The target is a DUF4129 domain-containing protein from Chryseobacterium, possibly a single domain of it. The site considered here spans helices and a loop, and it mixes aromatic rings with charged, mostly acidic side chains. A binder must therefore cover nonpolar surface without leaving the neighboring polar groups buried and unpaired.

Target sequence: MKFEKSGDFRSAVRYQFLFVLKKLSDKKLITWNPEKTNKDYVAELQTSHLKNAFYDLSYIFDYVWYGEFTIDEESYIKFKNQYQSFKA

Starting nanobody (VHH) sequence: QVQLVESGGGLVQAGGSLRLSCAASRRTDSLKIAAWFRQAPGKEREFVAKILLKFDVATYGDSVKGRFTISRDKGKNTVYLQMDSLKPEDTAVYYCAAIDPYPGGNYPSEYDYWGQGTQVTVSS

Predicted starting complex, target first:
């Protein structure tokens, strides 16, 4: 991924999160809308498993993106593994 | 509601080590971020370290990076600050803080729960 190679791990996490939203929308498990919050998407998901898994991924995104923290590669790899293990 | 209690402060010589503990009263799995702040006399409260509790991912202030380590014991609802290579400039009251809801940042005003503080004094 472009951001990973440049060391822009904050943007890389954002891209990973958006890809999860795309997967959920493609499977019609949510209706994507730029005015919705992550809490809205949790409410749309039907099972506790999906709710809990998505909640964890949105928590990572909120920490990294809205908390405006610089994260190192080691921390990014932990987050990437969480995003890539997500199964809808 | 969460009650935070710090311990482990004291007097230590420069170059020495201390480990601070922050015990939470309950439901640390509902908290998102725990953090350490410090305040030296006449200065504003300074961010030291924070940890994403679910993933054990930590972020540090520039002045302590490489010397301090934040960690937690999930089974004991306890967050730690291991302080190595201490300098007189590290002398301060150290505060444990936590937030629910998230996200929390590097600013004291973002945190809902605070401990009473524990004094750390580093002598030269």
């Amino acid at each position: 991924m472009k951001f990973e190679k440049s060391g822009d791990f904050r943007s890389a996490v954002r891209y990973q999160f958006l890809f999860v939203l795309k997967k959920l929308s493609d499977k019609k498990l949510i209706t994507w809308n730029p005015e919705k919050t992550n809490k809205d998407y949790v409410a749309e998901l039907q099972t506790s498993h999906l709710k809990n898994a998505f909640y964890d991924l949105s928590y990572i995104f909120d920490y990294v993106w809205y908390g405006e923290f610089t994260i190192d590669e080691e921390s990014y790899i932990k987050f990437k593994n969480q995003y890539q293990s997500f199964k809808a | 509601q969460v009650q935070l209690v710090e311990s482990g402060g004291g007097l230590v010589q420069a170059g020495g080590s201390l480990r601070l503990s922050c015990a939470a009263s309950r439901r640390t799995d509902s908290l998102k971020i725990a953090a350490w702040f410090r305040q030296a006399p006449g200065k504003e409260r300074e961010f030291v370290a924070k940890i994403l509790l679910k993933f054990d991912v930590a972020t540090y202030g520039d002045s302590v990076k490489g010397r301090f380590t934040i960690s937690r014991d999930k089974g004991k609802n306890t967050v730690y600050l291991q302080m190595d290579s201490l300098k007189p400039e590290d002398t301060a009251v150290y505060y444990c803080a936590a937030i629910d809801p998230y996200p929390g940042g590097n600013y004291p005003s973002e945190y809902d729960y605070w401990g009473q503080g524990t004094q750390v004094t580093v002598s030269s």

All structures and outcomes described here come from computation, and none has been measured. Residues are numbered sequentially along each chain, not by an antibody convention. Each step mutates the incumbent, the best design so far, and is compared with it. The first incumbent is the starting nanobody, which has no reliably predicted binding mode.

## Step 1: Positions 57 and 106

With V57I in CDR2 and N106D in CDR3, predicted affinity decreases. The mutations enlarge an aliphatic side chain and add a negative charge, but neither design docks convincingly, so contacts cannot explain the difference. Both are dropped.

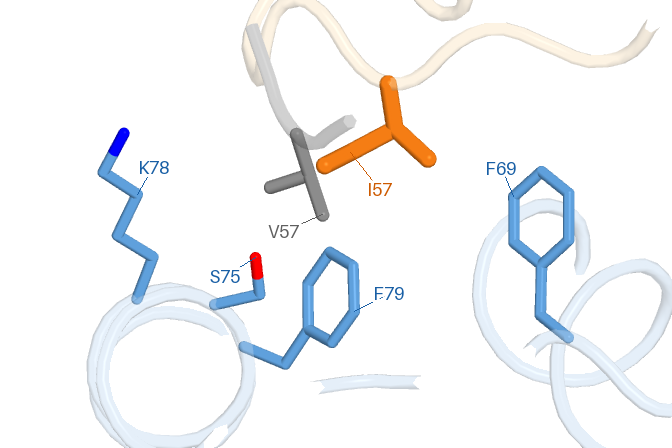
V57I near target Phe69, Ser75, Lys78 and Phe79, with the old side chain in gray, the new one in orange and target residues in blue. Each close-up shows one of several predicted models, with close polar atoms joined by dashes; only those that persist from model to model count as bonds in the text.

## Step 2: Position 55

F55W in CDR2 is computed to be favorable, and the variant becomes the incumbent. A defined complex now emerges, in which binder Trp55 rests against target Asp56, Tyr59, Ile60 and Phe79 and hydrogen bonds to target Gln82. The indole offers a broader surface than phenylalanine and adds an NH donor, which plausibly suits a hydrophobic patch with a polar rim.

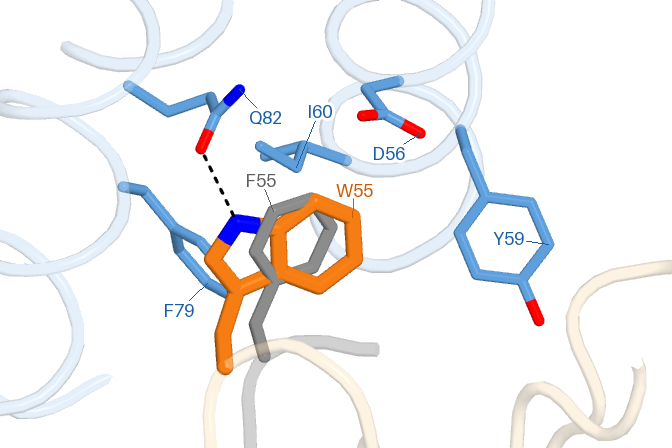
F55W with target Asp56, Tyr59, Ile60, Phe79 and Gln82.

## Step 3: Positions 55, 101, 103 and 110

Combining W55F with the CDR3 mutations P101D, P103G and E110D scores far below the incumbent, which stays. The binding mode is no longer defined. The variant gives up the indole and Pro103, which lay against target Tyr59, Asp62 and Tyr63. Binder Pro101 only grazed target Tyr55 and Tyr59, and binder Glu110 had no persistent contact.

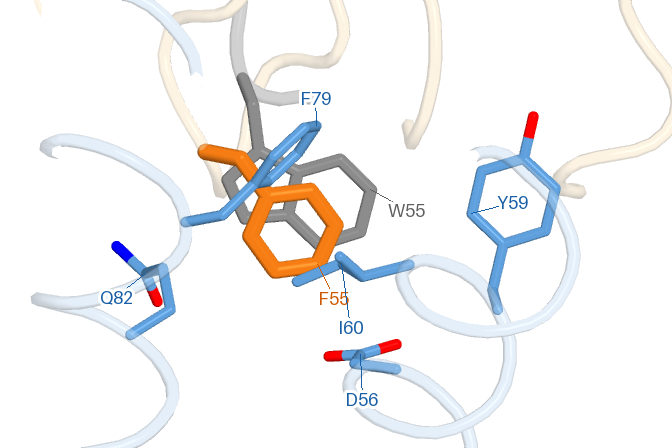
W55F beside target Asp56, Tyr59, Ile60, Phe79 and Gln82.

## Step 4: Positions 55, 101 and 103

For W55F, P101D and P103G, the predicted effect is again strongly negative, and the set is discarded. Docking is unreliable even with binder Glu110 intact, so E110D is not needed for the loss. Removal of the indole is a likely cause, although replacing both prolines may also loosen CDR3.

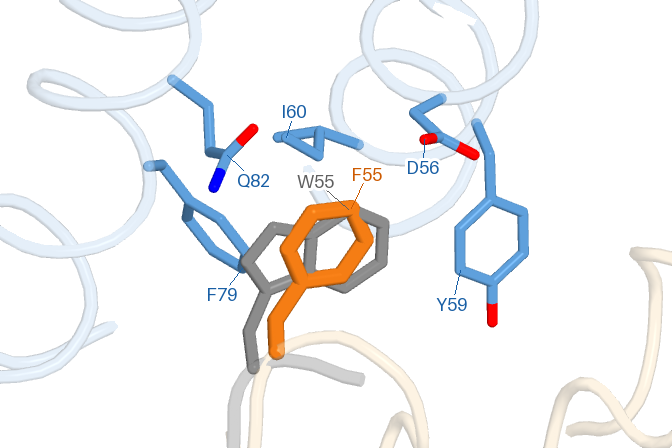
W55F among target Asp56, Tyr59, Ile60, Phe79 and Gln82.

## Step 5: Position 55

W55A alone greatly reduces predicted binding. A methyl group can neither cover the patch around target Ile60 and Phe79 nor hydrogen bond to Gln82, and the complex loses definition. This isolated change supports an anchoring role for binder Trp55, which is retained.

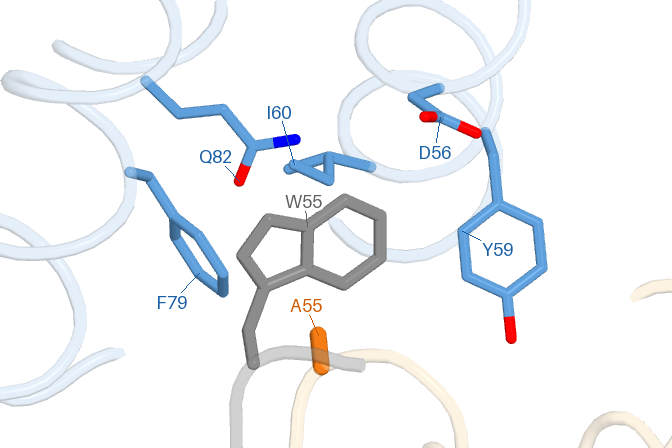
W55A with target Asp56, Tyr59, Ile60, Phe79 and Gln82.

## Step 6: Position 103

P103A in CDR3 leaves predicted binding essentially unchanged and is not adopted. Alanine keeps none of the proline's persistent contacts with target Tyr59, Asp62 and Tyr63. Those contacts apparently contribute little, a reminder that a residue can touch the target without being needed.

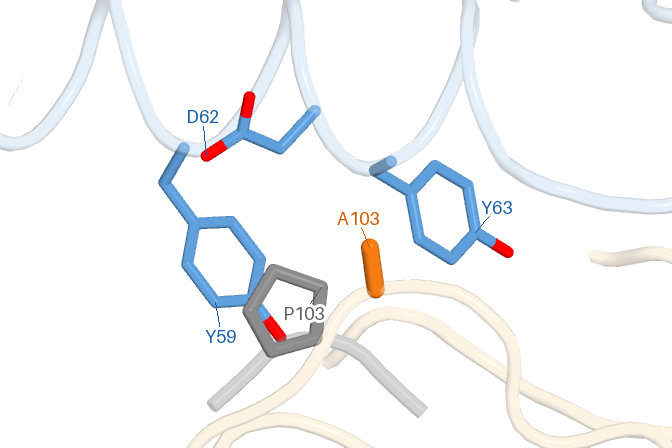
P103A next to target Tyr59, Asp62 and Tyr63.

## Step 7: Positions 52, 55, 59 and 103

L52I, W55S and T59M in CDR2, together with P103Y, are computed to be highly unfavorable, and the incumbent stands. No credible complex remains. Binder Leu52 had fitted against target Tyr59, Tyr63 and Phe79, while binder Thr59 hydrogen bonded to Tyr63 and contacted Phe69. Given step 5, shrinking Trp55 could suffice to explain the result, so the other mutations cannot be judged.

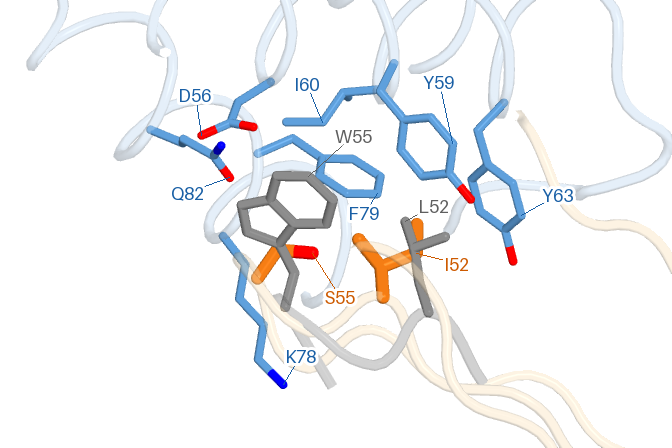
W55S and L52I with target residues including Tyr59, Ile60, Tyr63, Phe79 and Gln82.

## Step 8: Positions 101 and 102

Predicted affinity increases with P101N and Y102K in CDR3, and both are carried forward. The old residues touched the target only lightly. Binder Asn101 has no lasting contact, whereas the backbone of Lys102 hydrogen bonds to target Tyr59. Binder Thr59 loses its contact with target Phe69. Because the new bond uses the main chain, the gain may reflect loop geometry as much as charge, and neither mutation can be credited alone.

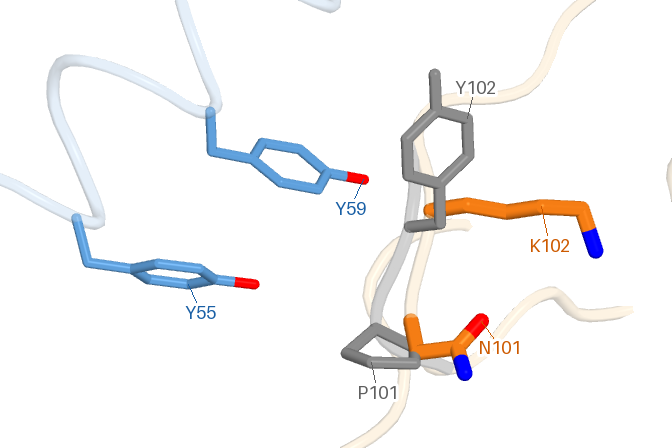
Y102K and P101N near target Tyr55 and Tyr59.

## Step 9: Position 104

G104L in CDR3 scores about level with the incumbent and is set aside. Glycine only brushed target Tyr63, while leucine reaches Tyr66, and binder Thr59 regains target Phe69. The added contacts bring no net predicted benefit, for reasons they do not reveal.

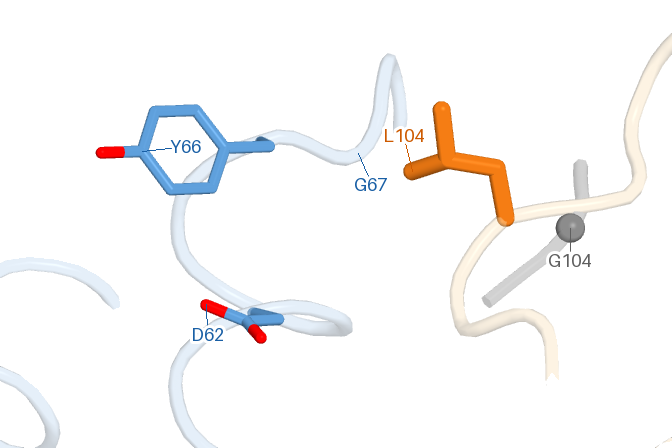
G104L with target Asp62, Tyr66 and Gly67.

## Step 10: Positions 33, 58, 103 and 104

I33L in CDR1, A58Q in CDR2, and P103V and G104L in CDR3 improve predicted binding, giving a new incumbent. Binder Val103 forms a backbone hydrogen bond to target Tyr59 as Lys102 loses its own, and Leu104 lies against target Tyr66. Binder Leu33 touches target Tyr63 more lightly than isoleucine did, and Gln58 loses alanine's marginal contact with target Ser75.

Elsewhere, binder Asp56 gains a salt bridge to target Lys78, and binder Thr59 and Lys102 meet target Phe69 and Tyr55, respectively. Replacing proline frees a backbone NH, but P103A and G104L were each neutral alone, so the gain can be assigned only to the set.

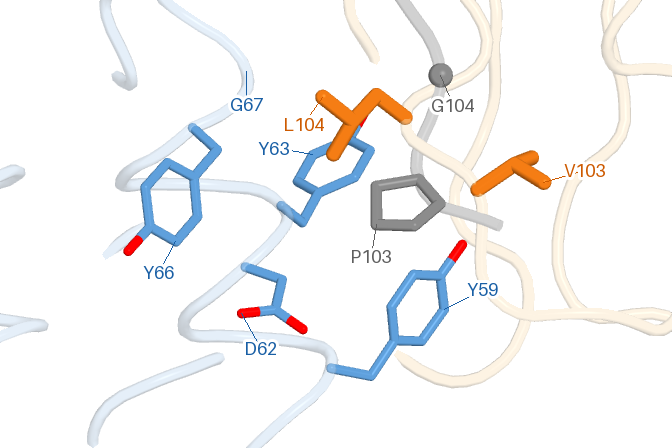
P103V and G104L with target Tyr59, Asp62, Tyr63, Tyr66 and Gly67.

## Step 11: Positions 33, 52, 59 and 106

Predicted affinity decreases sharply with L33T, L52W, T59I and N106W, none of which is kept. The binding mode becomes uncertain. Tryptophan may be too bulky for the space binder Leu52 fills among target Tyr59, Tyr63 and Phe79, and isoleucine lacks the hydroxyl that binder Thr59 offers Tyr63. Binder Leu33 and Asn106 had only marginal contacts, and no single cause is isolated.

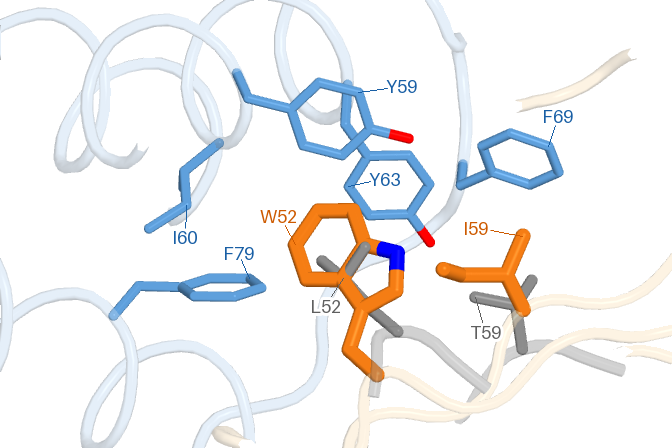
L52W and T59I among target Tyr59, Ile60, Tyr63, Phe69 and Phe79.

## Step 12: Position 105

The predicted effect of G105F in CDR3 is strongly negative, so glycine stays. It had no persistent contact, and the new ring only grazes target Tyr59. Binder Lys102 loses its packing against target Tyr55 and Tyr59 and its hydrogen bond to Ser58, while regaining a backbone bond to Tyr59. Binder Lys32 gains a salt bridge to target Asp56, and binder Val103 reaches target Asp62, but these do not compensate. The reshuffling suggests that the loop depends on glycine's small size or flexibility.

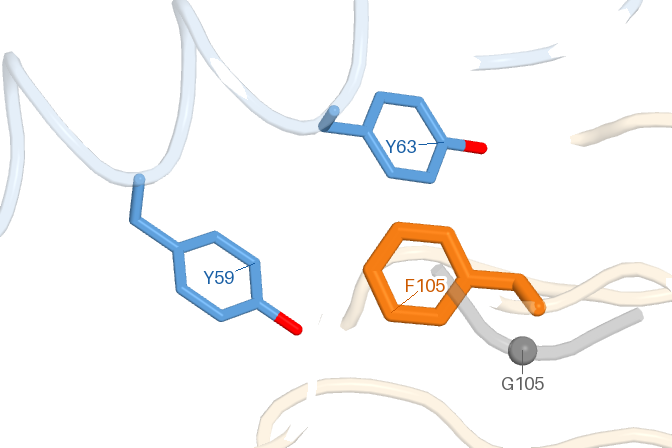
G105F near target Tyr59 and Tyr63.

## Step 13: Positions 33 and 104

L33V with L104R scores below the incumbent and is dropped. Binder Val33 no longer reaches target Tyr63. Binder Arg104 only skims target Tyr66 and Glu68, forming no salt bridge to replace leucine's packing. Binder Lys102 shifts as in step 12, and Val103 settles against target Tyr59 and Asp62. Weaker coverage of target Tyr63 and Tyr66 is a plausible cause, though the mutations are not separated.

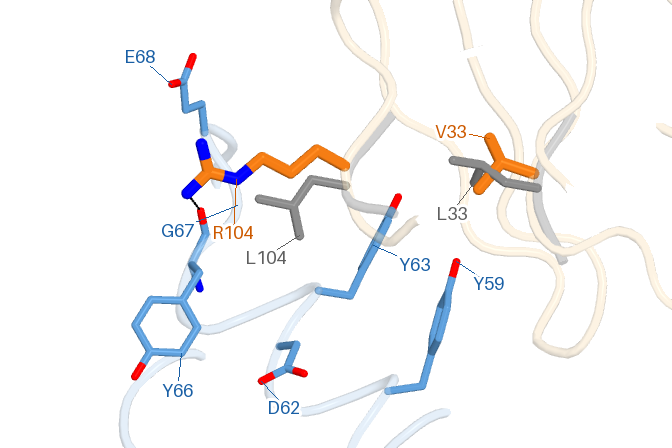
L104R and L33V with target residues including Tyr59, Tyr63, Tyr66 and Glu68.

## Step 14: Positions 52, 59, 101 and 104

L52H, T59I, N101L and L104F reduce predicted binding by a large margin, and the incumbent is retained. The variant has no dependable docking mode. Binder Asn101 was peripheral, but Leu104 contacted target Tyr66. As in steps 7 and 11, binder Leu52 and Thr59 are replaced together, which is consistent with a need for their contacts around target Tyr63 but does not prove it.

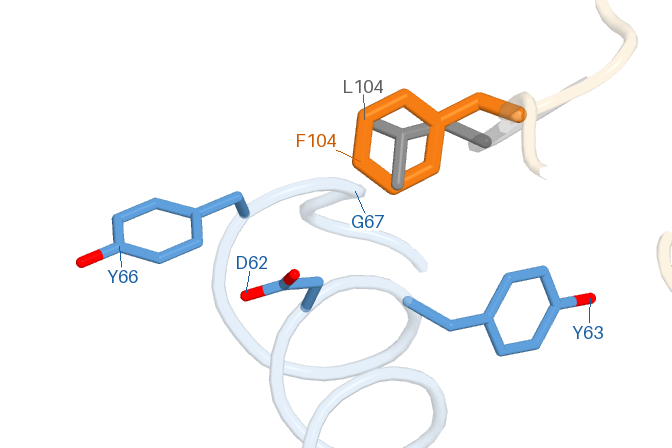
L104F beside target Asp62, Tyr63, Tyr66 and Gly67.

## Step 15: Positions 33, 99 and 106

L33I in CDR1, with I99S and N106D in CDR3, is computed to be favorable, and all three are carried forward. Binder Asn106 only brushed target Gly67 and Phe69, whereas Asp106 sits against Glu68 and Phe69 and hydrogen bonds to the Glu68 backbone. A carboxylate is a good acceptor for a main-chain NH, which may explain its fit beside an acidic residue. Position 33 keeps its light contacts, and position 99 stays off the interface.

Binder Phe47 replaces Lys50 against target Phe69, and binder Leu104 reaches target Asp62. Binder Lys102 trades its bond to target Ser58 for a salt bridge to target Asp56. N106D also appeared in the unfavorable pair of step 1, so any benefit may depend on an established interface.

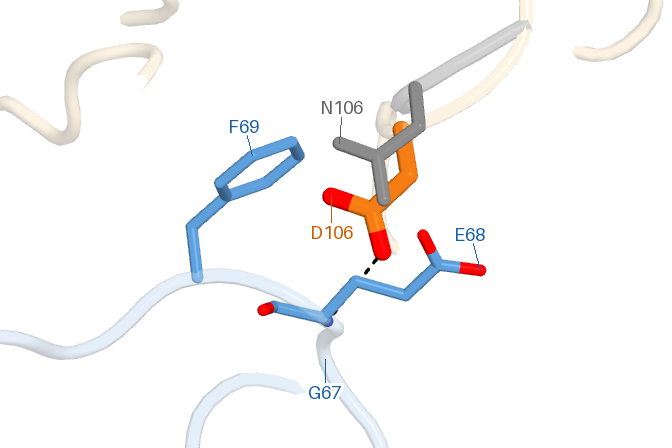
N106D with target Gly67, Glu68 and Phe69.

## Step 16: Positions 55 and 102

Reverting W55F and K102Y together scores far below the incumbent, so Trp55 and Lys102 remain. Binder Phe55 touches the same target residues as tryptophan but cannot hydrogen bond to Gln82. Binder Tyr102 contacts target Tyr55 and Tyr59, with a hydrogen bond to target Asp56 in place of the salt bridge. Binder Leu104 and Asp106 also lose packing against target Asp62 and Glu68, respectively. With much of the packing preserved, the lost polar interactions probably matter, though their shares are unknown.

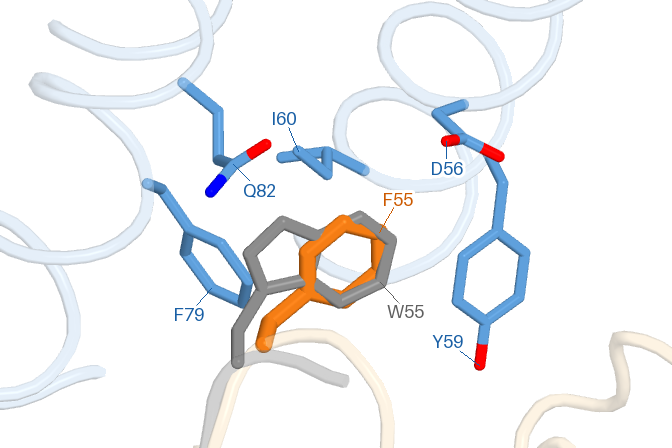
W55F against target Asp56, Tyr59, Ile60, Phe79 and Gln82.

## Step 17: Position 107

With Y107R in CDR3, predicted affinity decreases, and tyrosine is kept. Binder Tyr107 lay against target Glu68 and hydrogen bonded to it, whereas arginine makes no stable contact despite its complementary charge. Binder Asp106 loses its bond to the Glu68 backbone, and Leu104 moves from target Tyr66 to Tyr59. Binder Lys102 switches from target Asp56 to Asp62, and binder Lys32 meets target Tyr59. The tyrosine therefore seems to help position the whole loop.

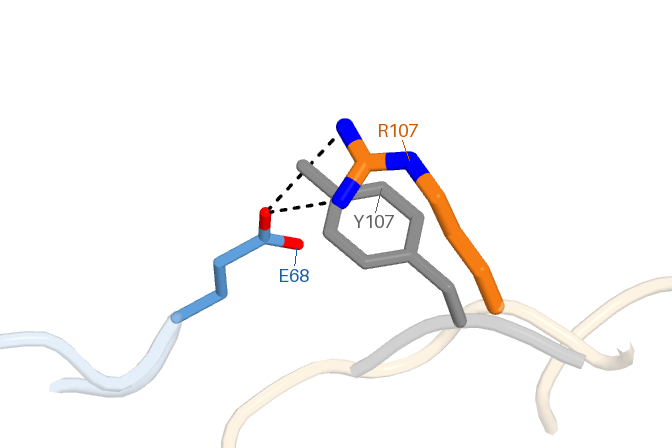
Y107R near target Glu68.

## The final design

The best design is the incumbent from step 15. It has a confidently modeled interface, and its predicted binding is far above that of the start. It carries F55W, A58Q, I99S, P101N, Y102K, P103V, G104L and N106D.

Final sequence: QVQLVESGGGLVQAGGSLRLSCAASRRTDSLKIAAWFRQAPGKEREFVAKILLKWDVQTYGDSVKGRFTISRDKGKNTVYLQMDSLKPEDTAVYYCAASDNKVLGDYPSEYDYWGQGTQVTVSS

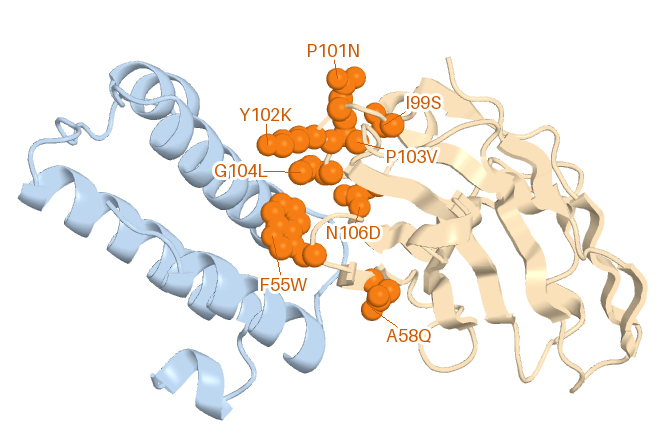
The final complex, with the target in pale blue, the binder in pale orange and side chains that differ from the start as orange spheres.

## What the predictions favor

The clearest preference is for tryptophan at binder position 55, covering target Asp56, Tyr59, Ile60 and Phe79 and hydrogen bonding to Gln82. Around it, the model places aliphatic Leu52 and Val57 against target Phe79, and the Thr59 hydroxyl on target Tyr63. Binder Lys54 and Asp56 pair with target Asp56 and Lys78, respectively. Binder Lys50 contacts target Tyr63, while framework Phe47 and Lys65 meet target Phe69 and Thr70. These supporting residues are not tested individually.

In CDR3, the predictions favor a combination: lysine at 102 near target Asp56, a backbone hydrogen bond from 103 to target Tyr59, and leucine at 104 against target Asp62, Tyr63 and Tyr66. Glycine at 105, followed by aspartate at 106 and tyrosine at 107 engaging target Glu68, completes the loop.

The predictions argue against a smaller side chain at 55, a bulky ring at 105, and combinations that replace both Leu52 and Thr59. They also caution against adding positive charge merely because the site is acidic: neither arginine variant, at 104 or 107, forms a salt bridge through its new side chain, and both give up packing.